# Nanobody substitutions against ribosomal protein bL27

The target is large ribosomal subunit protein bL27: MAHKKAGGSKARQKSRVAGKRLGVKVGSGQKITTGSIIIRQRGRNIAPGPGARLGRDFTIFAAREGKVAFKTKLGKKYVSVS

The starting nanobody, numbered sequentially along its chain: QVQLQESGGGLVQAGGSLRLSCAASGGTISDYLMGWFRQAPGKEREFVAASSRSGDRTYYADSVRGRFTISRDNAKNTVYLEMNSLKPEDTAVYYCAAAHFDHPKYYKEEVYDFWGQGTQVTVSS

This is the structural model for those sequences.
């Protein structure tokens, strides 16, 4: 909340006090265990399919052991664990 | 994969009630968006109702809202469609369907990957 020096320190040096990094953590075809995070996202961009669950912060977790598969149907992406 | 079997159809007088069941095997309904569709003779299959994977959201076609209720019993791995105040226009073959995830276009049959064989509901005047 303090002011930030704008121009001269454009080199990327950021501290993340409370945030978690967004993104896909496990790729299609990779094995995963129950409870592991598959993707961190801000909204419902990717939906949980069979074998996956959506947390309150929109993180998708594996609900079982298996292989991760990312798929698309009618313009909506989802991820399953088979 | 998941297999769906509807039951509970039959002949009923207008104003009557009927409850359809959709028993699932080979998969757990809590993994699926569950829907009901119906098809009257000579018409396209149309959306009736859907329940999100968790059951916390339910959706209805305007023509059945307030008369039909979709519900789940996860212990029995079964989805229900309770139909009240039935009208002759409700006469159709009713199909249960399951989709891999909670798709925003839940009302489109293309979203659903698995289908039952259908059960006939006939509402006499």
């Amino acid at each position: 909340m303090a002011h930030k020096k704008a121009g001269g320190s454009k080199a990327r040096q950021k501290s993340r006090v409370a945030g978690k990094r967004l993104g896909v953590k496990v790729g299609s075809g990779q094995k995963i265990t129950t409870g592991s995070i598959i993707i961190r996202q801000r909204g419902r961009n990717i939906a949980p399919g069979p074998g996956a669950r959506l947390g309150r912060d929109f993180t998708i977790f594996a609900a079982r052991e298996g292989k991760v598969a990312f798929k698309t149907k009618l313009g909506k992406k989802y991820v399953s664990v088979s | 994969q998941v297999q769906l079997q509807e039951s509970g159809g039959g002949l009923v007088q207008a104003g009557g009630s009927l409850r359809l069941s959709c028993a699932a095997s080979g998969g757990t309904i809590s993994d699926y968006l569950m829907g009901w569709f119906r098809q009257a003779p000579g018409k396209e299959r149309e959306f009736v109702a859907a329940s999100s994977r968790s059951g916390d959201r339910t959706y209805y076609a305007d023509s059945v809202r307030g008369r039909f209720t979709i519900s789940r019993d996860n212990a029995k791995n079964t989805v229900y469609l309770e139909m009240n105040s039935l009208k002759p226009e409700d006469t159709a073959v009713y199909y249960c369907a399951a989709a891999h995830f909670d798709h925003p276009k839940y009302y489109k049959e293309e979203v659903y990957d698995f289908w039952g064989q259908g059960t006939q509901v006939t509402v006499s005047s």

Every structure and every effect on binding here comes from computational prediction, not measurement.

## CDR3 and the target's Lys73–Tyr78 segment

Step 1. Under Phe101→Trp, the predicted interface becomes much weaker. In the starting design, Phe101 of CDR3 rests against the target's Ala47, Lys73, Lys76 and Tyr78. With Trp, the model finds no reliable binding arrangement, perhaps because the larger ring does not fit among those residues. The starting design remains the current lead.

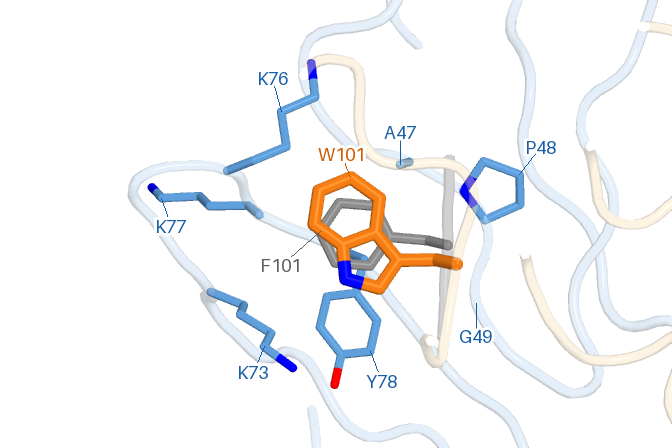
Phe101→Trp near the target's Ala47, Lys73, Lys76 and Tyr78, with the old side chain in gray, the new one in orange and target residues in blue. Each close-up shows one of several predicted models, with close polar atoms joined by dashes; a bond that most other predictions lack is treated as absent in the text.

Step 2. Tyr112→Ile on the binder takes predicted binding far below the current lead. This CDR3 tyrosine has no consistent contact with the target, yet the Ile variant cannot be placed with confidence. The contacts don't explain this, though a hydrophobic, β-branched residue might disturb the loop's shape.

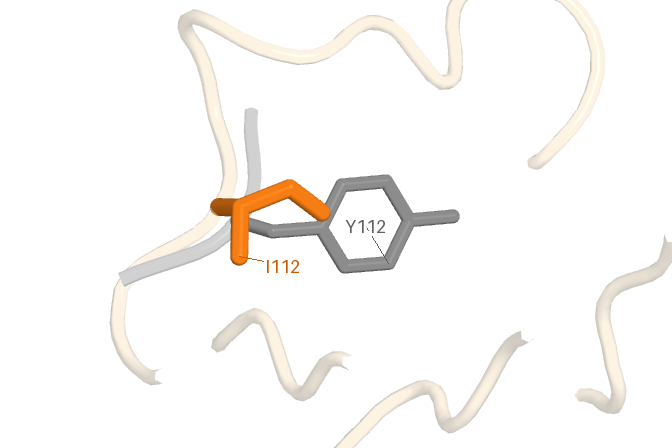
Tyr112→Ile, overlaid on the earlier design's pose, with no target residue close enough to show.

Step 3. Once Phe101→Tyr is in the sequence, predicted affinity is much lower. Tyr adds only a hydroxyl, but the ring's seat between the target's Ala47, Lys73, Lys76 and Tyr78 gives way to an uncertain pose. The site may lack either the room or a hydrogen-bond partner for that group.

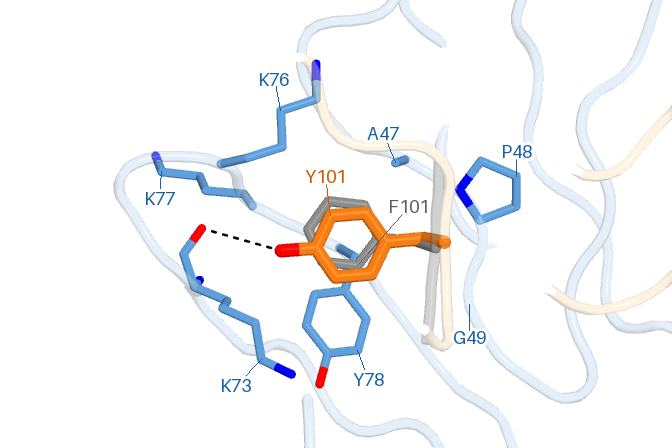
Phe101→Tyr with the target's Ala47, Lys73, Lys76 and Tyr78 around it.

Step 4. The expected effect of His103→Glu on affinity is detrimental. His103, in CDR3, hydrogen-bonds to the target backbone at Lys73 and Leu74 and lies against Leu74 and Lys76. Glu holds no lasting contact, and the binder's Pro104 also leaves Lys76.

The binder's Asp31 gains a hydrogen bond to the target's Gly51 backbone, and its Asp113 settles against Lys73, without making up the loss. An acid might seem natural beside lysines, but this spot probably prefers a ring that can both pack and donate a hydrogen bond.

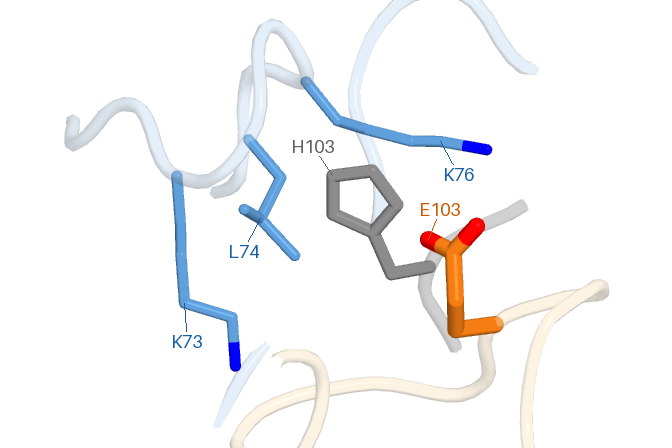
His103→Glu beside the target's Lys73, Leu74 and Lys76.

## CDR1, CDR2 and the target loop around Pro50

Step 5. With Asp31→Val, the modelled interface becomes weaker. Asp31, in CDR1, sits against the target's Pro50, and Val fails to maintain that contact despite being more hydrophobic. The binder also loses the packing of Arg53 against target Pro48 and the hydrogen bond from His100 to target Tyr78. The aspartate may help position the surrounding contacts.

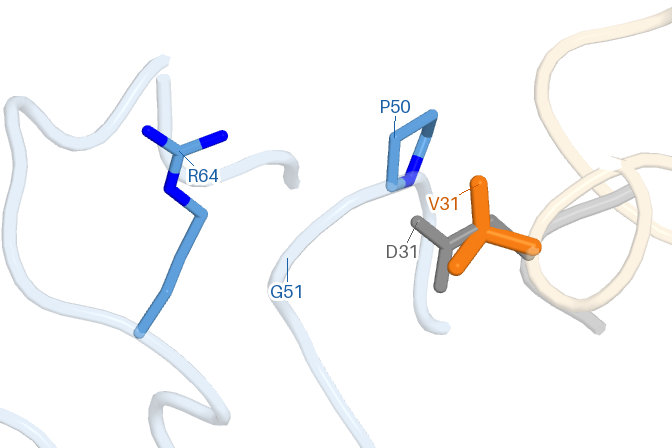
Asp31→Val near the target's Pro50, Gly51 and Arg64.

Step 6. Arg53→Lys on the binder brings predicted binding down from the current lead. Arg53, in CDR2, hydrogen-bonds to the target backbone at Pro48, Gly49 and Ala52, and lies along Pro48 and Gly49. Lys keeps only the bond to Pro48. Elsewhere, the binder's Tyr32 leaves target Pro50, and His103 loses its bond to the Leu74 backbone.

Both side chains are positive, so charge alone seems insufficient. Arginine's flat guanidinium can offer hydrogen bonds across a wider span than lysine's amine.

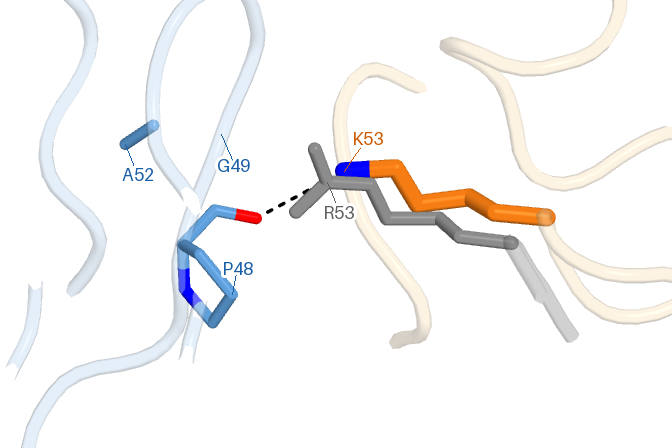
Arg53→Lys facing the target's Pro48, Gly49 and Ala52.

Step 7. With Arg53→Trp in place, affinity is expected to be far lower. Arginine's hold on the target's Pro48, Gly49 and Ala52 is replaced by no dependable pose. Trp is also flat, but its bulky ring and lone NH are probably a poor match for this stretch of backbone.

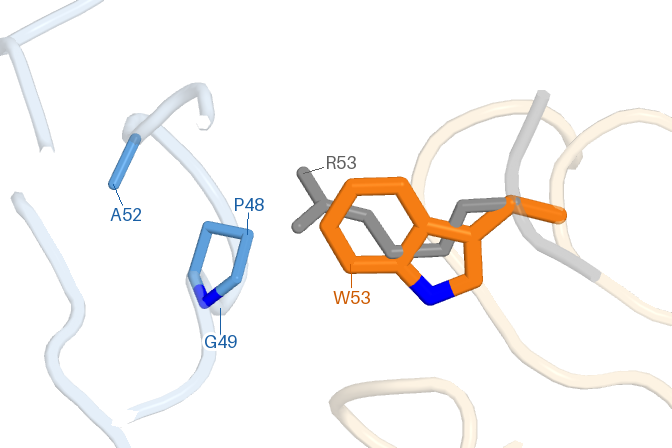
Arg53→Trp beside the target's Pro48, Gly49 and Ala52.

Step 8. The predicted effect of Asp31→Arg on affinity is strongly detrimental. Where Asp touches the target's Pro50, Arg leaves the whole complex poorly defined. The target's Arg64 is nearby, so repulsion and extra bulk could both contribute. Taken with Val, this suggests a preference for a small acidic residue.

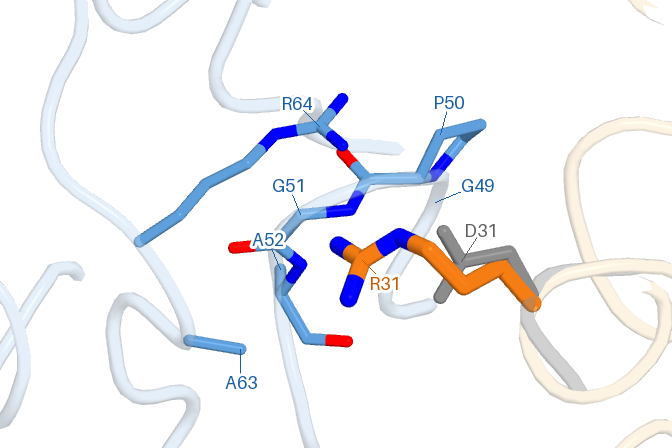
Asp31→Arg, overlaid on the earlier design's pose, near the target's Pro50, Gly51 and Arg64.

## Charged and aromatic contacts in CDR3 and CDR2

Step 9. Under Asp113→Gln, the computed interface is much weaker. Asp113, near the end of CDR3, forms a salt bridge with the target's Lys73. Gln is longer and neutral, and the variant has no convincing pose. Losing the charge pair is the likely cause.

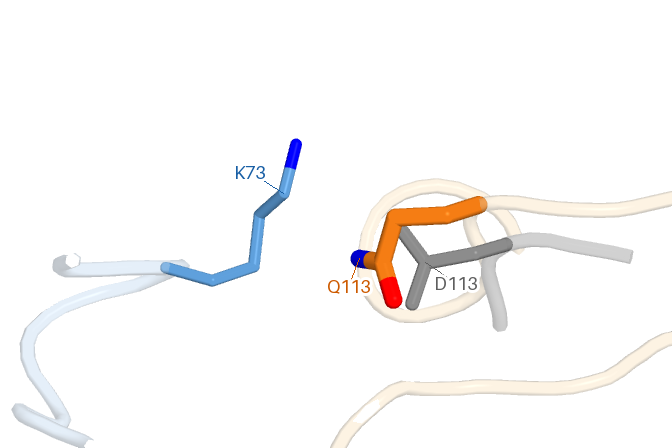
Asp113→Gln opposite the target's Lys73.

Step 10. Phe101→Arg on the binder puts predicted binding far below the current lead. The model can no longer settle on a complex. A flexible cation replaces the ring that nestles between the target's Ala47, Lys73, Lys76 and Tyr78, plausibly sacrificing packing while bringing like charges together.

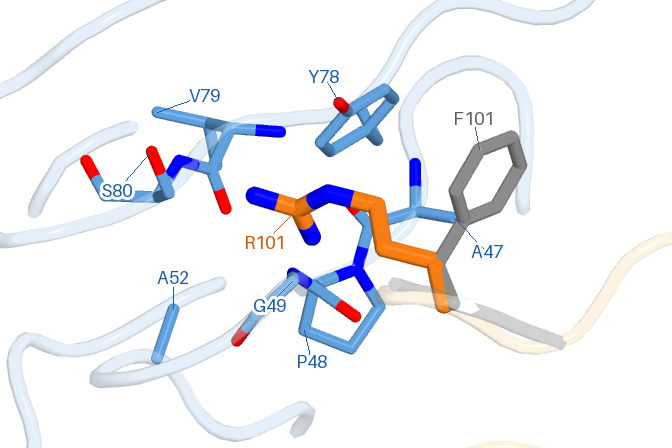
Phe101→Arg, overlaid on the earlier design's pose, near the target's Ala47, Pro48, Gly49 and Tyr78.

Step 11. Once Asp113→Tyr is introduced, modelled affinity is much lower. Tyr cannot form the salt bridge to the target's Lys73, and no trustworthy pose emerges. Aromatic rings can interact favorably with lysine, but that apparently does not replace the carboxylate here.

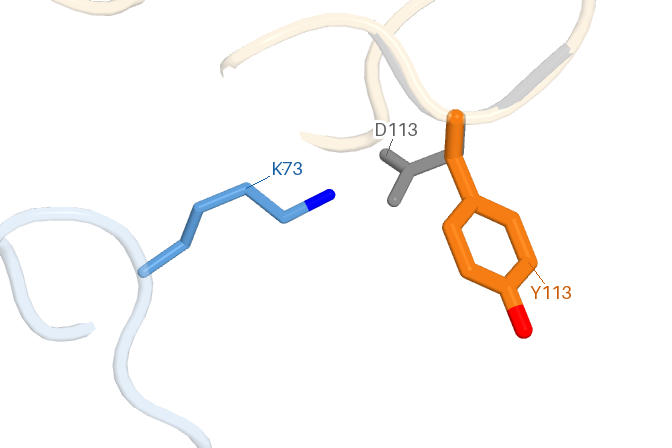
Asp113→Tyr, overlaid on the earlier design's pose, with the target's Lys73.

Step 12. The computed effect of Arg53→Asp on affinity is severely detrimental. The hydrogen bonds to the target's Pro48, Gly49 and Ala52 disappear, and Asp only grazes target Arg44. The binder's Asp102 gains a salt bridge to Arg44, but Asp31 and Tyr32 both leave target Pro50, and His100 loses its bond to Tyr78.

The binder appears to shift, presumably because a short carboxylate cannot donate hydrogen bonds to backbone carbonyls as arginine can.

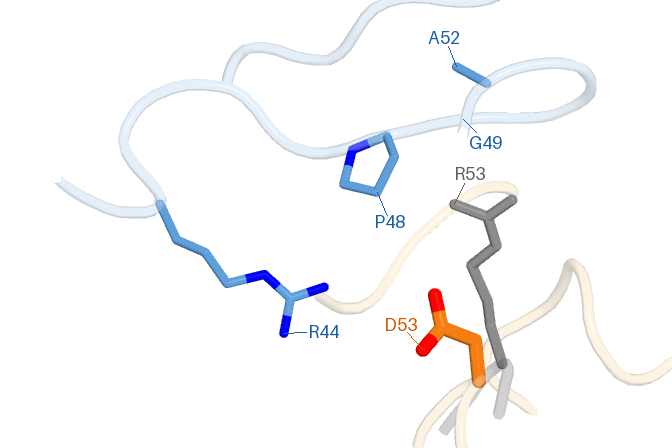
Arg53→Asp with the target's Arg44, Pro48, Gly49 and Ala52.

Step 13. With Phe101→Val, the predicted interface becomes far weaker, and the binder's position is uncertain. Val is hydrophobic but probably too short to span the target's Ala47, Lys73, Lys76 and Tyr78 as Phe does. Larger, smaller, hydroxylated and charged replacements all fare poorly, which points to a close fit for the plain phenyl ring.

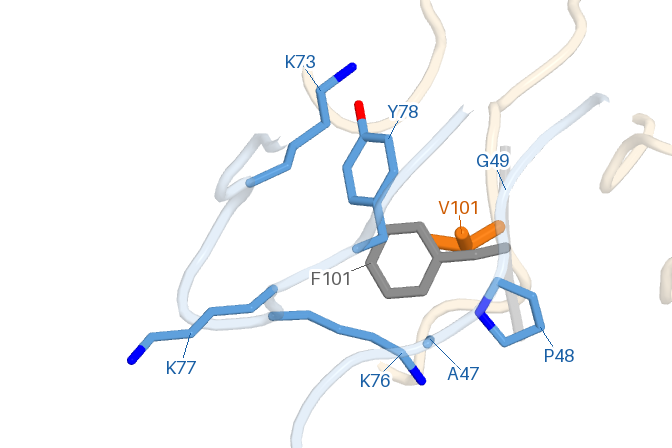
Phe101→Val among the target's Ala47, Lys73, Lys76 and Tyr78.

Step 14. Asp113→Asn on the binder sends predicted binding sharply down from the current lead. Asn nearly matches Asp in size and shape but cannot make the salt bridge with the target's Lys73, and the pose again becomes unreliable. Alongside Gln and Tyr, this is good evidence that the negative charge is what matters.

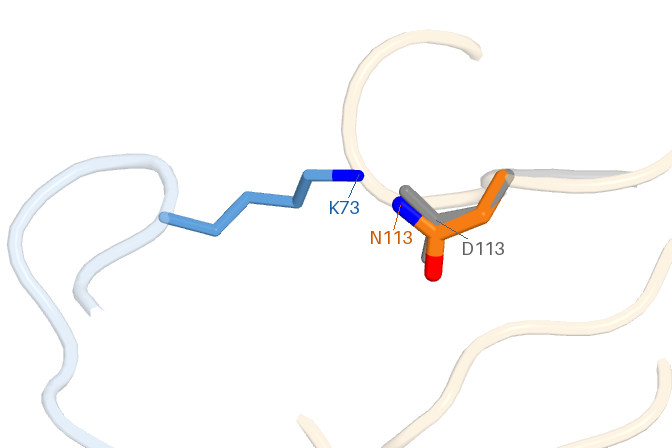
Asp113→Asn, overlaid on the earlier design's pose, opposite the target's Lys73.

## CDR3 near the target's Tyr78 and Lys73

Step 15. Once His100→Ile is in the sequence, expected affinity is much lower. His100 lies against the target's Pro50 and Tyr78 and hydrogen-bonds to Tyr78. Ile still touches both and also reaches Lys73, but it cannot make the hydrogen bond.

The binder's Arg53 stops packing against target Pro48 and Gly49, and Phe101 loses target Lys73. Asp31 gains a bond to the target's Gly51 backbone and Asp113 moves against Lys73, but these do not compensate. Nonpolar contact alone seems inadequate at position 100. The starting design is still the current lead.

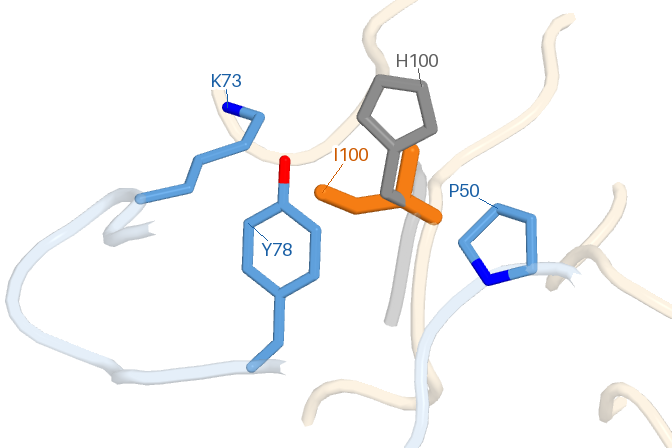
His100→Ile with the target's Pro50, Lys73 and Tyr78.

Step 16. The predicted effect of His100→Asn on affinity is beneficial. Asn keeps the contacts with the target's Pro50 and Tyr78, including the hydrogen bond that Ile lacks. Since the partners are the same as for His, they don't explain the gain, although the smaller amide may make that bond with less crowding. This variant becomes the current lead.

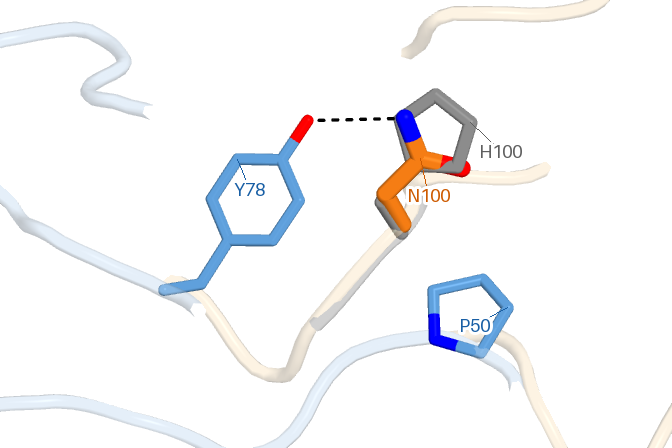
His100→Asn beside the target's Pro50 and Tyr78.

Step 17. Under Tyr112→Gln, added to the Asn100 design, the predicted interface becomes stronger. In this background Tyr112 only brushes the target's Lys73, and Gln does the same, so direct contact does not account for the change. A flexible polar residue may suit the loop better than Tyr or Ile, though Ile was tried only alongside His100. Gln112 is carried forward.

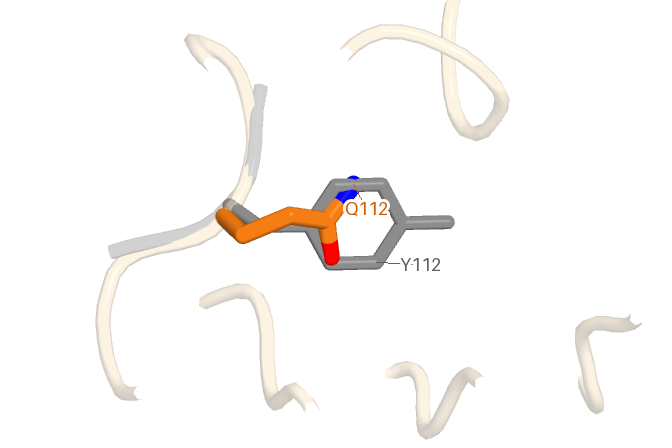
Tyr112→Gln, with no target residue near enough to show.

## The whole interface

The best design overall carries His100→Asn/Tyr112→Gln. It is predicted to bind far better than the starting nanobody, and its interface is modelled with confidence.

Its sequence is: QVQLQESGGGLVQAGGSLRLSCAASGGTISDYLMGWFRQAPGKEREFVAASSRSGDRTYYADSVRGRFTISRDNAKNTVYLEMNSLKPEDTAVYYCAAANFDHPKYYKEEVQDFWGQGTQVTVSS

Most of the original contacts persist. The binder's Asp31 now also hydrogen-bonds to the target's Gly51 backbone and forms a salt bridge with Arg64. The binder's Glu110 rests against target Leu74, and the Val111 backbone hydrogen-bonds to Lys73. His103 gains packing against Lys73 but no longer bonds to the Leu74 backbone. These differences cannot be assigned to either substitution alone.

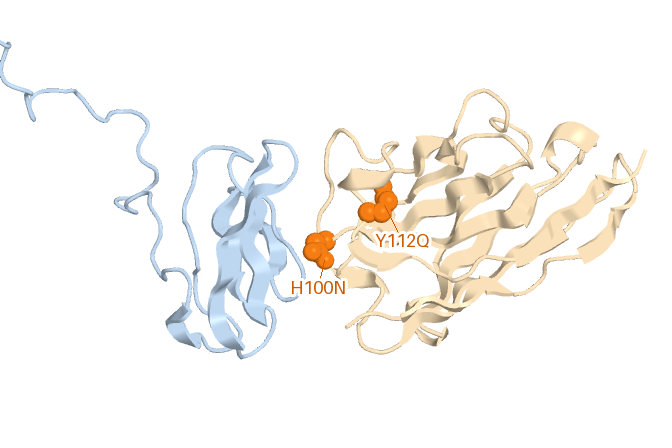
The whole final complex, with the target in pale blue, the binder in pale orange and the side chains that differ from the start as orange spheres.

## What bL27 wants from a binder

Along the target loop around Pro50, the predictions favor Arg at binder position 53 to hydrogen-bond to the backbone, and a small acid at 31, within reach of target Arg64. The binder's Tyr32 also covers Pro50, though it is never varied.

In CDR3, they favor a compact hydrogen-bonding residue at 100 facing target Tyr78, with Asn ahead of His. Position 101 calls for Phe, set between the target's Ala47, Lys73, Lys76 and Tyr78. His is preferred over Glu at 103, and position 113 needs a negative charge to pair with target Lys73. At 112, which hardly meets the target, Gln does best among the residues tried.

The predictions argue against resizing the ring at 101, neutralizing 113, putting Val or Arg at 31, or using Ile at 100 or 112. They also argue against replacing Arg53, even with Lys. Although the target is rich in basic residues, adding acids at 53 or 103 lowers predicted binding, probably because those positions serve the target's backbone rather than its charges.